Designing a minibinder against a Flavobacteriales peroxiredoxin

The target is a thioredoxin-dependent peroxiredoxin from a Flavobacteriales bacterium.

Target sequence: MLEPGTIAPPFELPDQSGETVSLNALLGRNNVVLFFYPKDNTMVCTLEVCAFRDAHDELLEEDAVVLGISSDPVDSHLHFAERWKLPYRLLADKDSAVRKAYDIPKTFGLFPGRVTYVIDKEGMIRSAVNDPLRASHHVRMALRSLKAQRTS

Starting binder sequence: MDFSKMSLEELKAEADKLIKEGTLEAQMELVKMLNFVDEVAEEIAEENGEEYEDATSPEFLAYKALLKRIKKALMKNYVKFLKEEYAANQ

Backbone model:
Amino acid sequence: MLEPGTIAPPFELPDQSGETVSLNALLGRNNVVLFFYPKDNTMVCTLEVCAFRDAHDELLEEDAVVLGISSDPVDSHLHFAERWKLPYRLLADKDSAVRKAYDIPKTFGLFPGRVTYVIDKEGMIRSAVNDPLRASHHVRMALRSLKAQRTS
Amino acid sequence: MDFSKMSLEELKAEADKLIKEGTLEAQMELVKMLNFVDEVAEEIAEENGEEYEDATSPEFLAYKALLKRIKKALMKNYVKFLKEEYAANQ
Repeated sequence: MLEPGTIAPPFELPDQSGETVSLNALLGRNNVVLFFYPKDNTMVCTLEVCAFRDAHDELLEEDAVVLGISSDPVDSHLHFAERWKLPYRLLADKDSAVRKAYDIPKTFGLFPGRVTYVIDKEGMIRSAVNDPLRASHHVRMALRSLKAQRTS
Repeated sequence: MDFSKMSLEELKAEADKLIKEGTLEAQMELVKMLNFVDEVAEEIAEENGEEYEDATSPEFLAYKALLKRIKKALMKNYVKFLKEEYAANQ
């Protein structure tokens, strides 16, 4: 897992509408909350995307763009985002190249890990959370990291 | 189940019941309870003016202990739970 103080690896990936999202195009103006989740339409992933949705206004107040990433295809992400009315973008990392570049550990060595990074406006990782079960923990730590940056 | 209407002792008893049942449905309820208990612990820390990671009030520690117990039980069955959930979503 990448440590705080690491430069966030760049990426360009399609979102659920097929539009390309580039990390570098967001930096400068935005903090980025980048959360890696195992698979669309599973229980913990559903709780996690809804937790980020419910906190979305608070995240926007911190100039944060929320991006979810899994290896599911664009059309799966579209269905998942529409079903749960997600106001943010889900990125299709079909070959898991971005997951690998962000050094996401596997859960028990078998399943894709659940990790959230907070990337500041300069492109530096400020927080990294690995928790396979607690959706609320991912959101709480992201907000804590963002708020700590704002007061500096 | 509406966890927000349950005392800590009721939550402990329900968690023990669900852990013993060991079904997929019980595991899914434990995930919901884990997240609820975590949120309550956060609220207690905030109410006491403490950071979650450094909180030490007796009420906080009691909820944190339940959270740890549920997490431990879920992680023991994590591979089985994921395989069953992934199969159900095919």

All structures and changes in binding described here are computed predictions, and none has been confirmed by measurement.

Round 1. Problem: Which way does predicted affinity move when the starting binder takes M28F and A41M? Solution: Upward, and this becomes the working design. On the binder's second helix, F28 lies against target M43 just as M28 did, while position 41 makes no lasting contact before or after. An aromatic ring may cover the methionine better, but the two mutations are not tested separately.

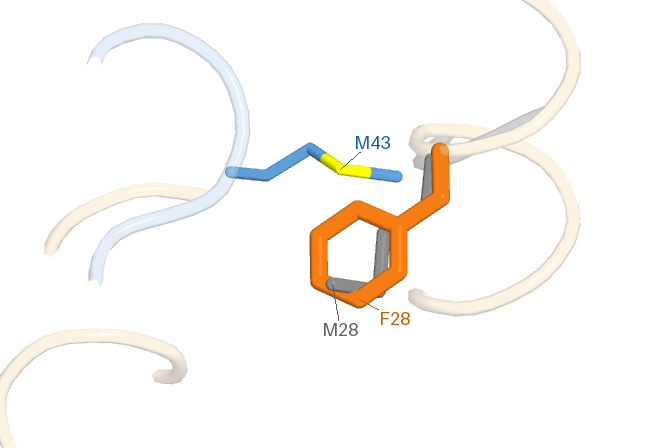
M28F beside target M43, with the old side chain in gray, the new one in orange and the target in blue. The close-ups each come from a single predicted structure, whose polar contacts are dashed; the text counts only contacts that most of the models share.

Round 2. Problem: Could E39Q, E42I, Y52R and E53R boost binding? Solution: No, predicted binding falls sharply, and the binder has no reliable placement on the target. In the working design, E39 only grazes target S136, but E42 rests on target R140, Y52 hydrogen-bonds to target R134, and E53 forms a salt bridge with target R144. Removing acids and adding two arginines opposite this positive patch probably causes repulsion.

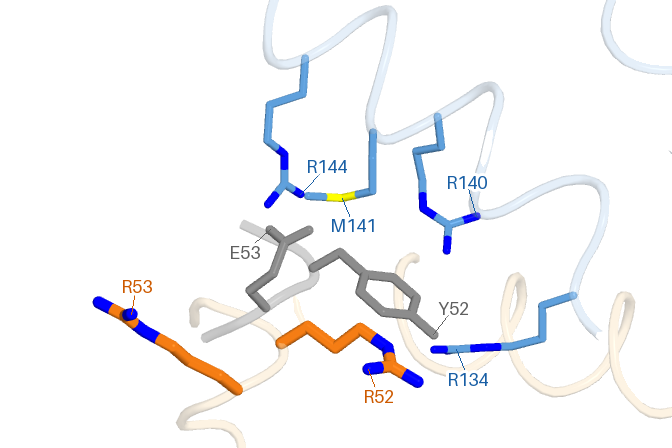
Y52R and E53R with target R134, R140, M141 and R144.

Round 3. Problem: Is the variant with F28Y and F81W worth synthesizing for tighter binding? Solution: Probably not, as predicted binding looks about the same. Y28 keeps a ring against target M43, with no evident use for its hydroxyl. Position 81, on the third helix, has no stable contact as either residue. The working design stands.

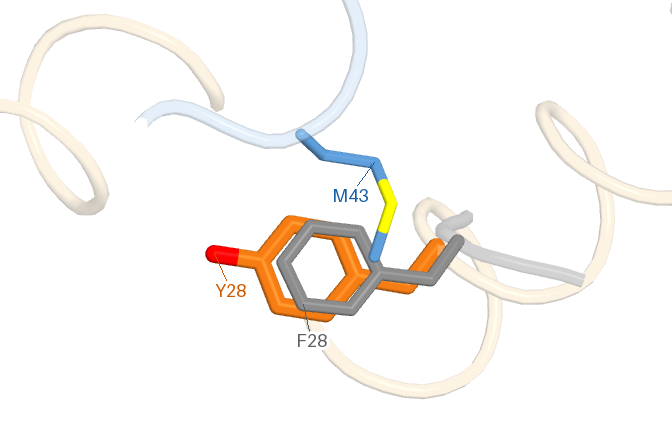
F28Y with target M43.

Round 4. Problem: Does E85N compromise binding relative to the working design? Solution: Yes, it is predicted to, so it is dropped. On the third helix, E85 sits against target T42 and M43 and hydrogen-bonds to the M43 backbone. N85 holds none of these contacts. A carboxylate probably accepts that hydrogen bond better than a short, neutral amide.

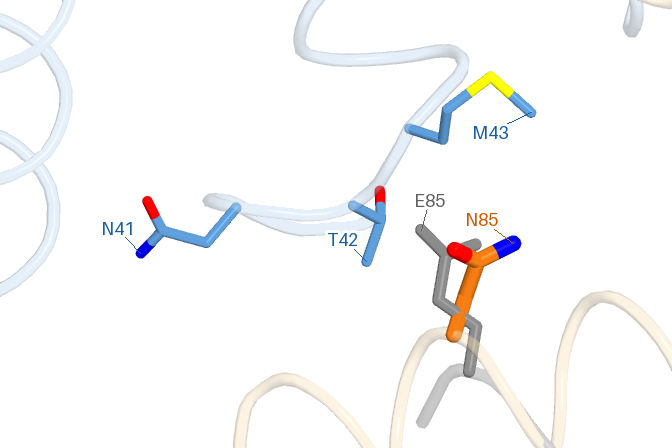
E85N with target N41, T42 and M43.

Round 5. Problem: I need a binder at least as good as the working design. Does the variant with V31L and E85D clear that bar? Solution: Yes, it is predicted to surpass it, and both mutations carry forward. V31 touched only target V44, whereas the longer L31 also reaches target L47 and L133, plausibly filling a hydrophobic gap. D85 preserves the contacts of E85, including the backbone hydrogen bond. Since aspartate is about the size of asparagine, charge seems to matter more than length there.

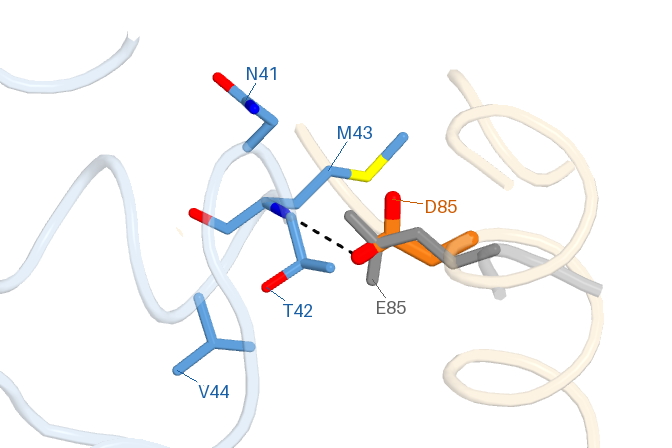
E85D with target N41, T42, M43 and V44.

Round 6. Problem: Is there any binding penalty from L24F, F28E, E39M and D85E? Solution: Yes, a penalty is predicted, and the set is discarded. F24 loses the hold L24 had on target M43. E28 still meets M43 but gives up target L47, and puts a charge on a greasy surface. M39 makes no lasting contact, and E85 matches the contacts of D85, so positions 24 and 28 are the likelier causes.

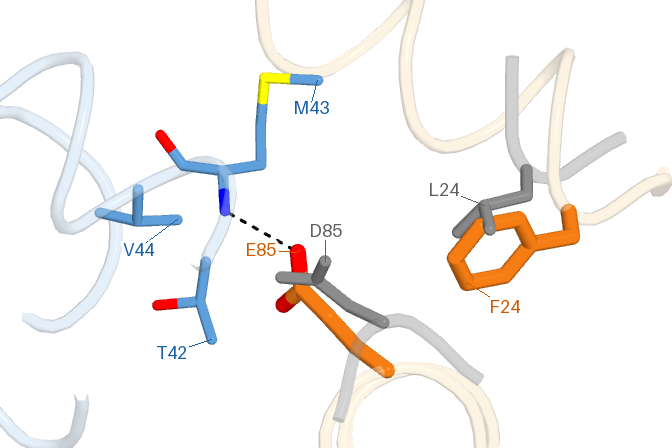
D85E and L24F with target T42, M43 and V44.

Round 7. Problem: In which direction does N35L shift affinity? Solution: Downward in the prediction, so N35 stays. From the second helix, its amide hydrogen-bonds to the backbone of target A135 and S136, and makes a further bond to S136. Leucine leans on target L47 and R134 instead, which apparently cannot make up for leaving those polar groups unpartnered.

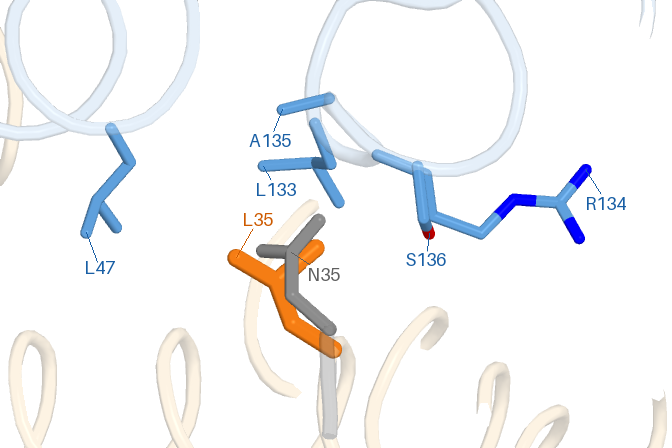
N35L with target L47, L133, R134, A135 and S136.

Round 8. Problem: Might L82Q strengthen binding? Solution: Yes, a boost is predicted, and Q82 joins the working design. Both leucine and glutamine lie against target F111 from the third helix. The gain belongs to this one mutation, but the contacts do not explain it.

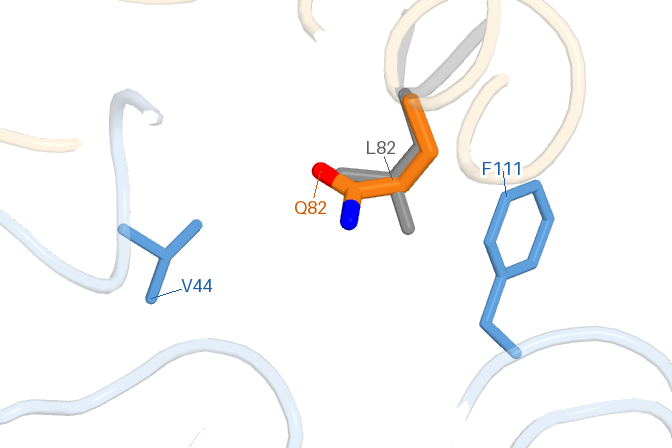
L82Q with target V44 and F111.

Round 9. Problem: If tighter binding is my goal, should I make the variant with N35L and D85Y? Solution: No, it is expected to bind worse. L35 again trades hydrogen bonds for packing, now on target L47, R134 and A135. Y85 spreads over target N41, T42, M43 and T46 but loses the bond to the M43 backbone. Broader contact does not seem to replace these hydrogen bonds, though N35L could account for the decline by itself.

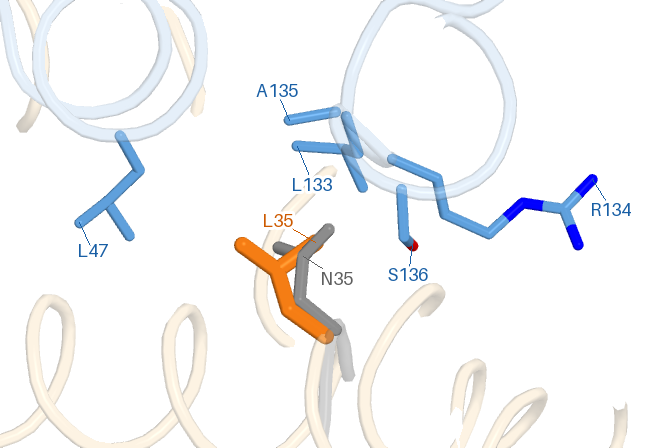
N35L with target L47, L133, R134, A135 and S136.

Round 10. Problem: Do A15V and E51D weaken binding? Solution: No, the variant roughly matches the working design in prediction, and is not adopted. Position 15, on the first helix, has no steady contact either way. In the binder's loop, D51 keeps the salt bridge that E51 made with target R144, although neighboring E53 loses its own. Either acid appears adequate at 51.

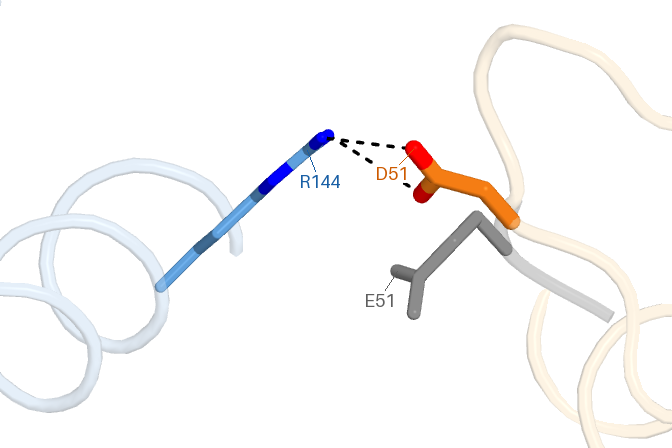
E51D with target R144.

Round 11. Problem: Does a binder with D38E and K71M at least equal the working design? Solution: Yes, it is predicted to be about level, so nothing changes. Like D38, E38 forms salt bridges with target R134 and R140 and a hydrogen bond to target S136. M71 rests on R134, where K71 brought a like charge close. That relief may be offset by the packing that binder L31 and L34 lose on target L133.

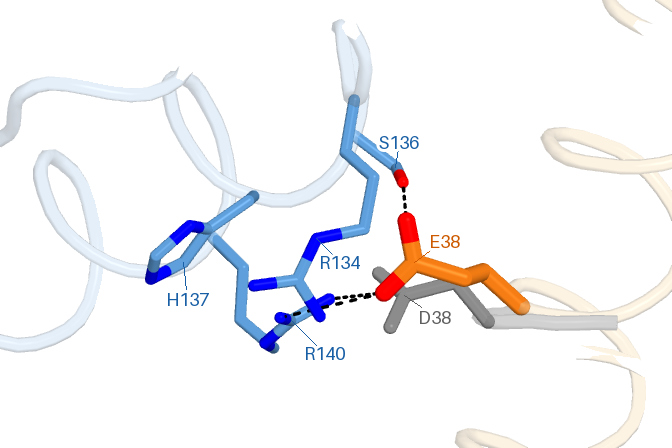
D38E with target R134, S136, H137 and R140.

Round 12. Problem: Do F28I, L31I, Y52E and Y86Q carry a binding cost? Solution: Yes, a cost is predicted, and none is kept. I28 loses target L47, and I31 retains only target V44 from a patch that included M43, L47 and L133. Q86 still touches target K39 but lets go of target T42 and F111. E52 replaces packing on target R140 with salt bridges to R140 and R144, which presumably cannot compensate for so much lost nonpolar contact.

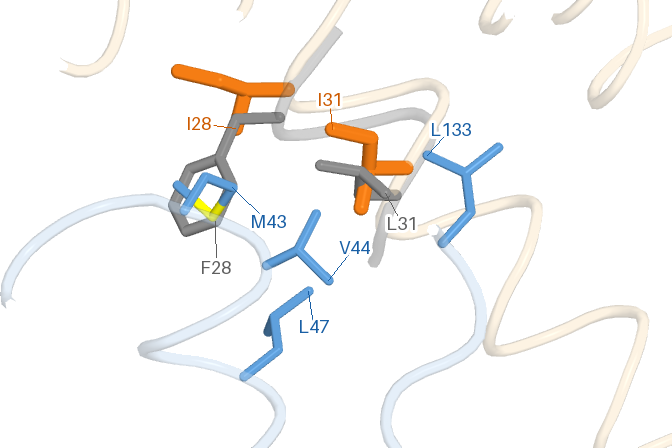
L31I and F28I with target M43, V44, L47 and L133.

Round 13. Problem: Where does affinity go with A13K, M33L, E39I and K71E? Solution: Upward, by prediction, and all four enter the working design. K13, L33 and I39 make no steady contact with the target. On the third helix, E71 turns the repulsion between K71 and target R134 into a salt bridge, although it also lies near the acidic target D131. This charge reversal is the most visible explanation, but it is not tested alone.

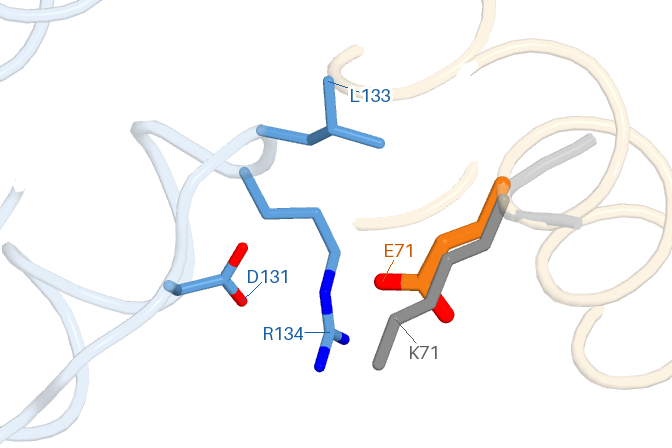
K71E with target D131, L133 and R134.

Round 14. Problem: Could F28Y and N89T improve binding? Solution: No, predicted binding stays level, and the working design remains. Y28 covers target M43 and L47 as F28 does, echoing round 3. Near the end of the third helix, T89 gives up the hydrogen bond from N89 to the backbone of target N41 but adds contact with target T42, perhaps an even exchange.

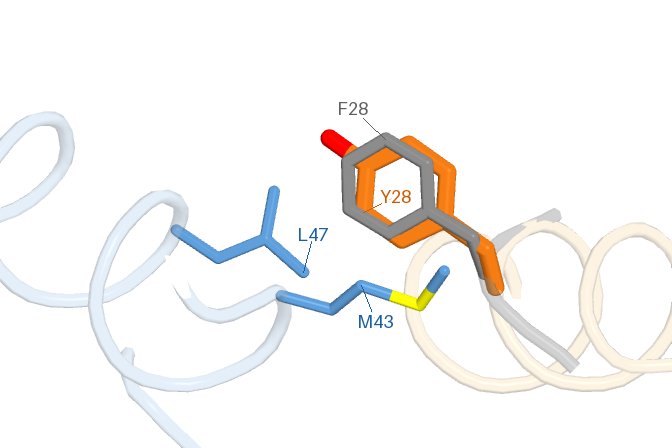
F28Y with target M43 and L47.

Round 15. Problem: Is the variant with Q27M and L34F worth making for a tighter grip? Solution: No, its predicted binding is weaker. Q27 sits against target M43, which M27 only brushes. F34 meets target L133 and R134 as L34 did, but the salt bridge from binder E71 to R134 disappears. The larger ring may disturb that arginine, though either mutation could be responsible.

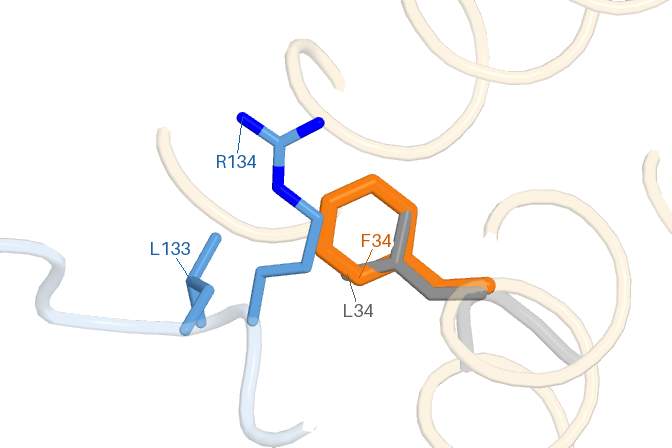
L34F with target L133 and R134.

Round 16. Problem: Do L24M, L34W, E53Q and Y86E compromise binding? Solution: Yes, severely in the prediction, which yields no trustworthy bound arrangement. The changes hit four contact points: L24 on target M43, L34 on target L133 and R134, E53 on target R144, and Y86 on target K39, T42 and F111. Crowding by tryptophan, a lost charge pair and a lost aromatic ring could each contribute.

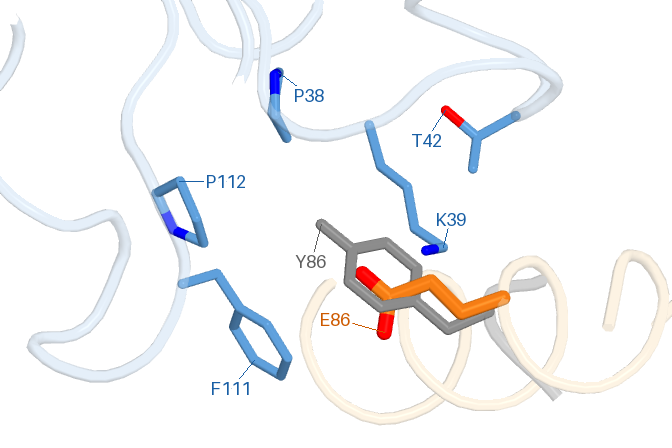
Y86E with target P38, K39, T42, F111 and P112.

Round 17. Problem: Does the variant with E14L, I39E, K72S and K83L measure up to the working design? Solution: Yes, it is predicted to roughly match it, and is not carried forward. Positions 14 and 72 make no stable contact, and E39 merely skims target S136. L83 settles on target F111, which K83 hardly reached, but this brings no net benefit.

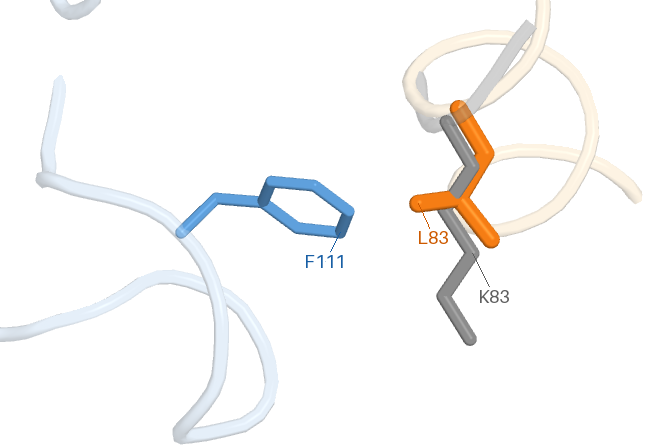
K83L with target F111.

The best design is the one from round 13, predicted to bind far better than the start, with a confidently modelled interface. It carries A13K, M28F, V31L, M33L, E39I, A41M, K71E, L82Q and E85D.

Final binder sequence: MDFSKMSLEELKKEADKLIKEGTLEAQFELLKLLNFVDIVMEEIAEENGEEYEDATSPEFLAYKALLKRIEKALMKNYVKFQKEDYAANQ

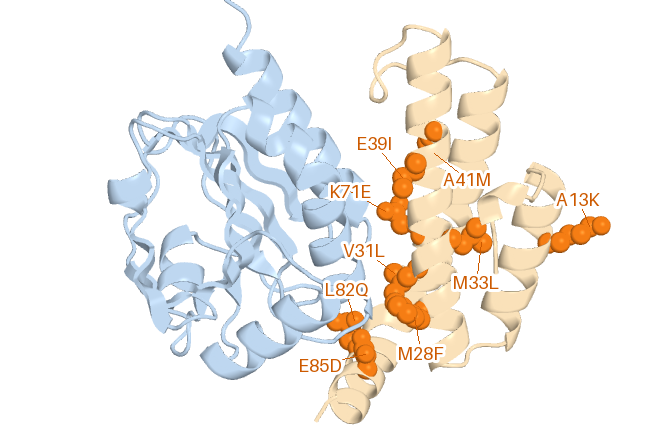
The final complex, with the target in pale blue, the binder in pale orange and the side chains that differ from the start as orange spheres.

For the target's hydrophobic patch at M43, V44 and L47, the predictions favor leucine at binder positions 24 and 31 and an aromatic ring at 28. Binder L34, L74, M75, Y78, V79 and Y86 cover the nonpolar surface around target F108, F111 and L133, though of these only 34 and 86 are varied. Glutamine is preferred to leucine at binder position 82.

Among polar contacts, the predictions favor binder N35 for the backbone of target A135 and S136, and an acid at binder position 85 for the backbone of target M43. Target R134, R140 and R144 appear best met by acids at binder positions 38, 42, 51, 53 and 71, alongside Y52.

The predictions argue against placing positive charge opposite those arginines, or exchanging the hydrogen bonds at binder positions 35 and 85 for bulk. They also disfavor enlarging binder L34 or giving up the rings at 28 and 86, although that evidence comes only from combined mutations.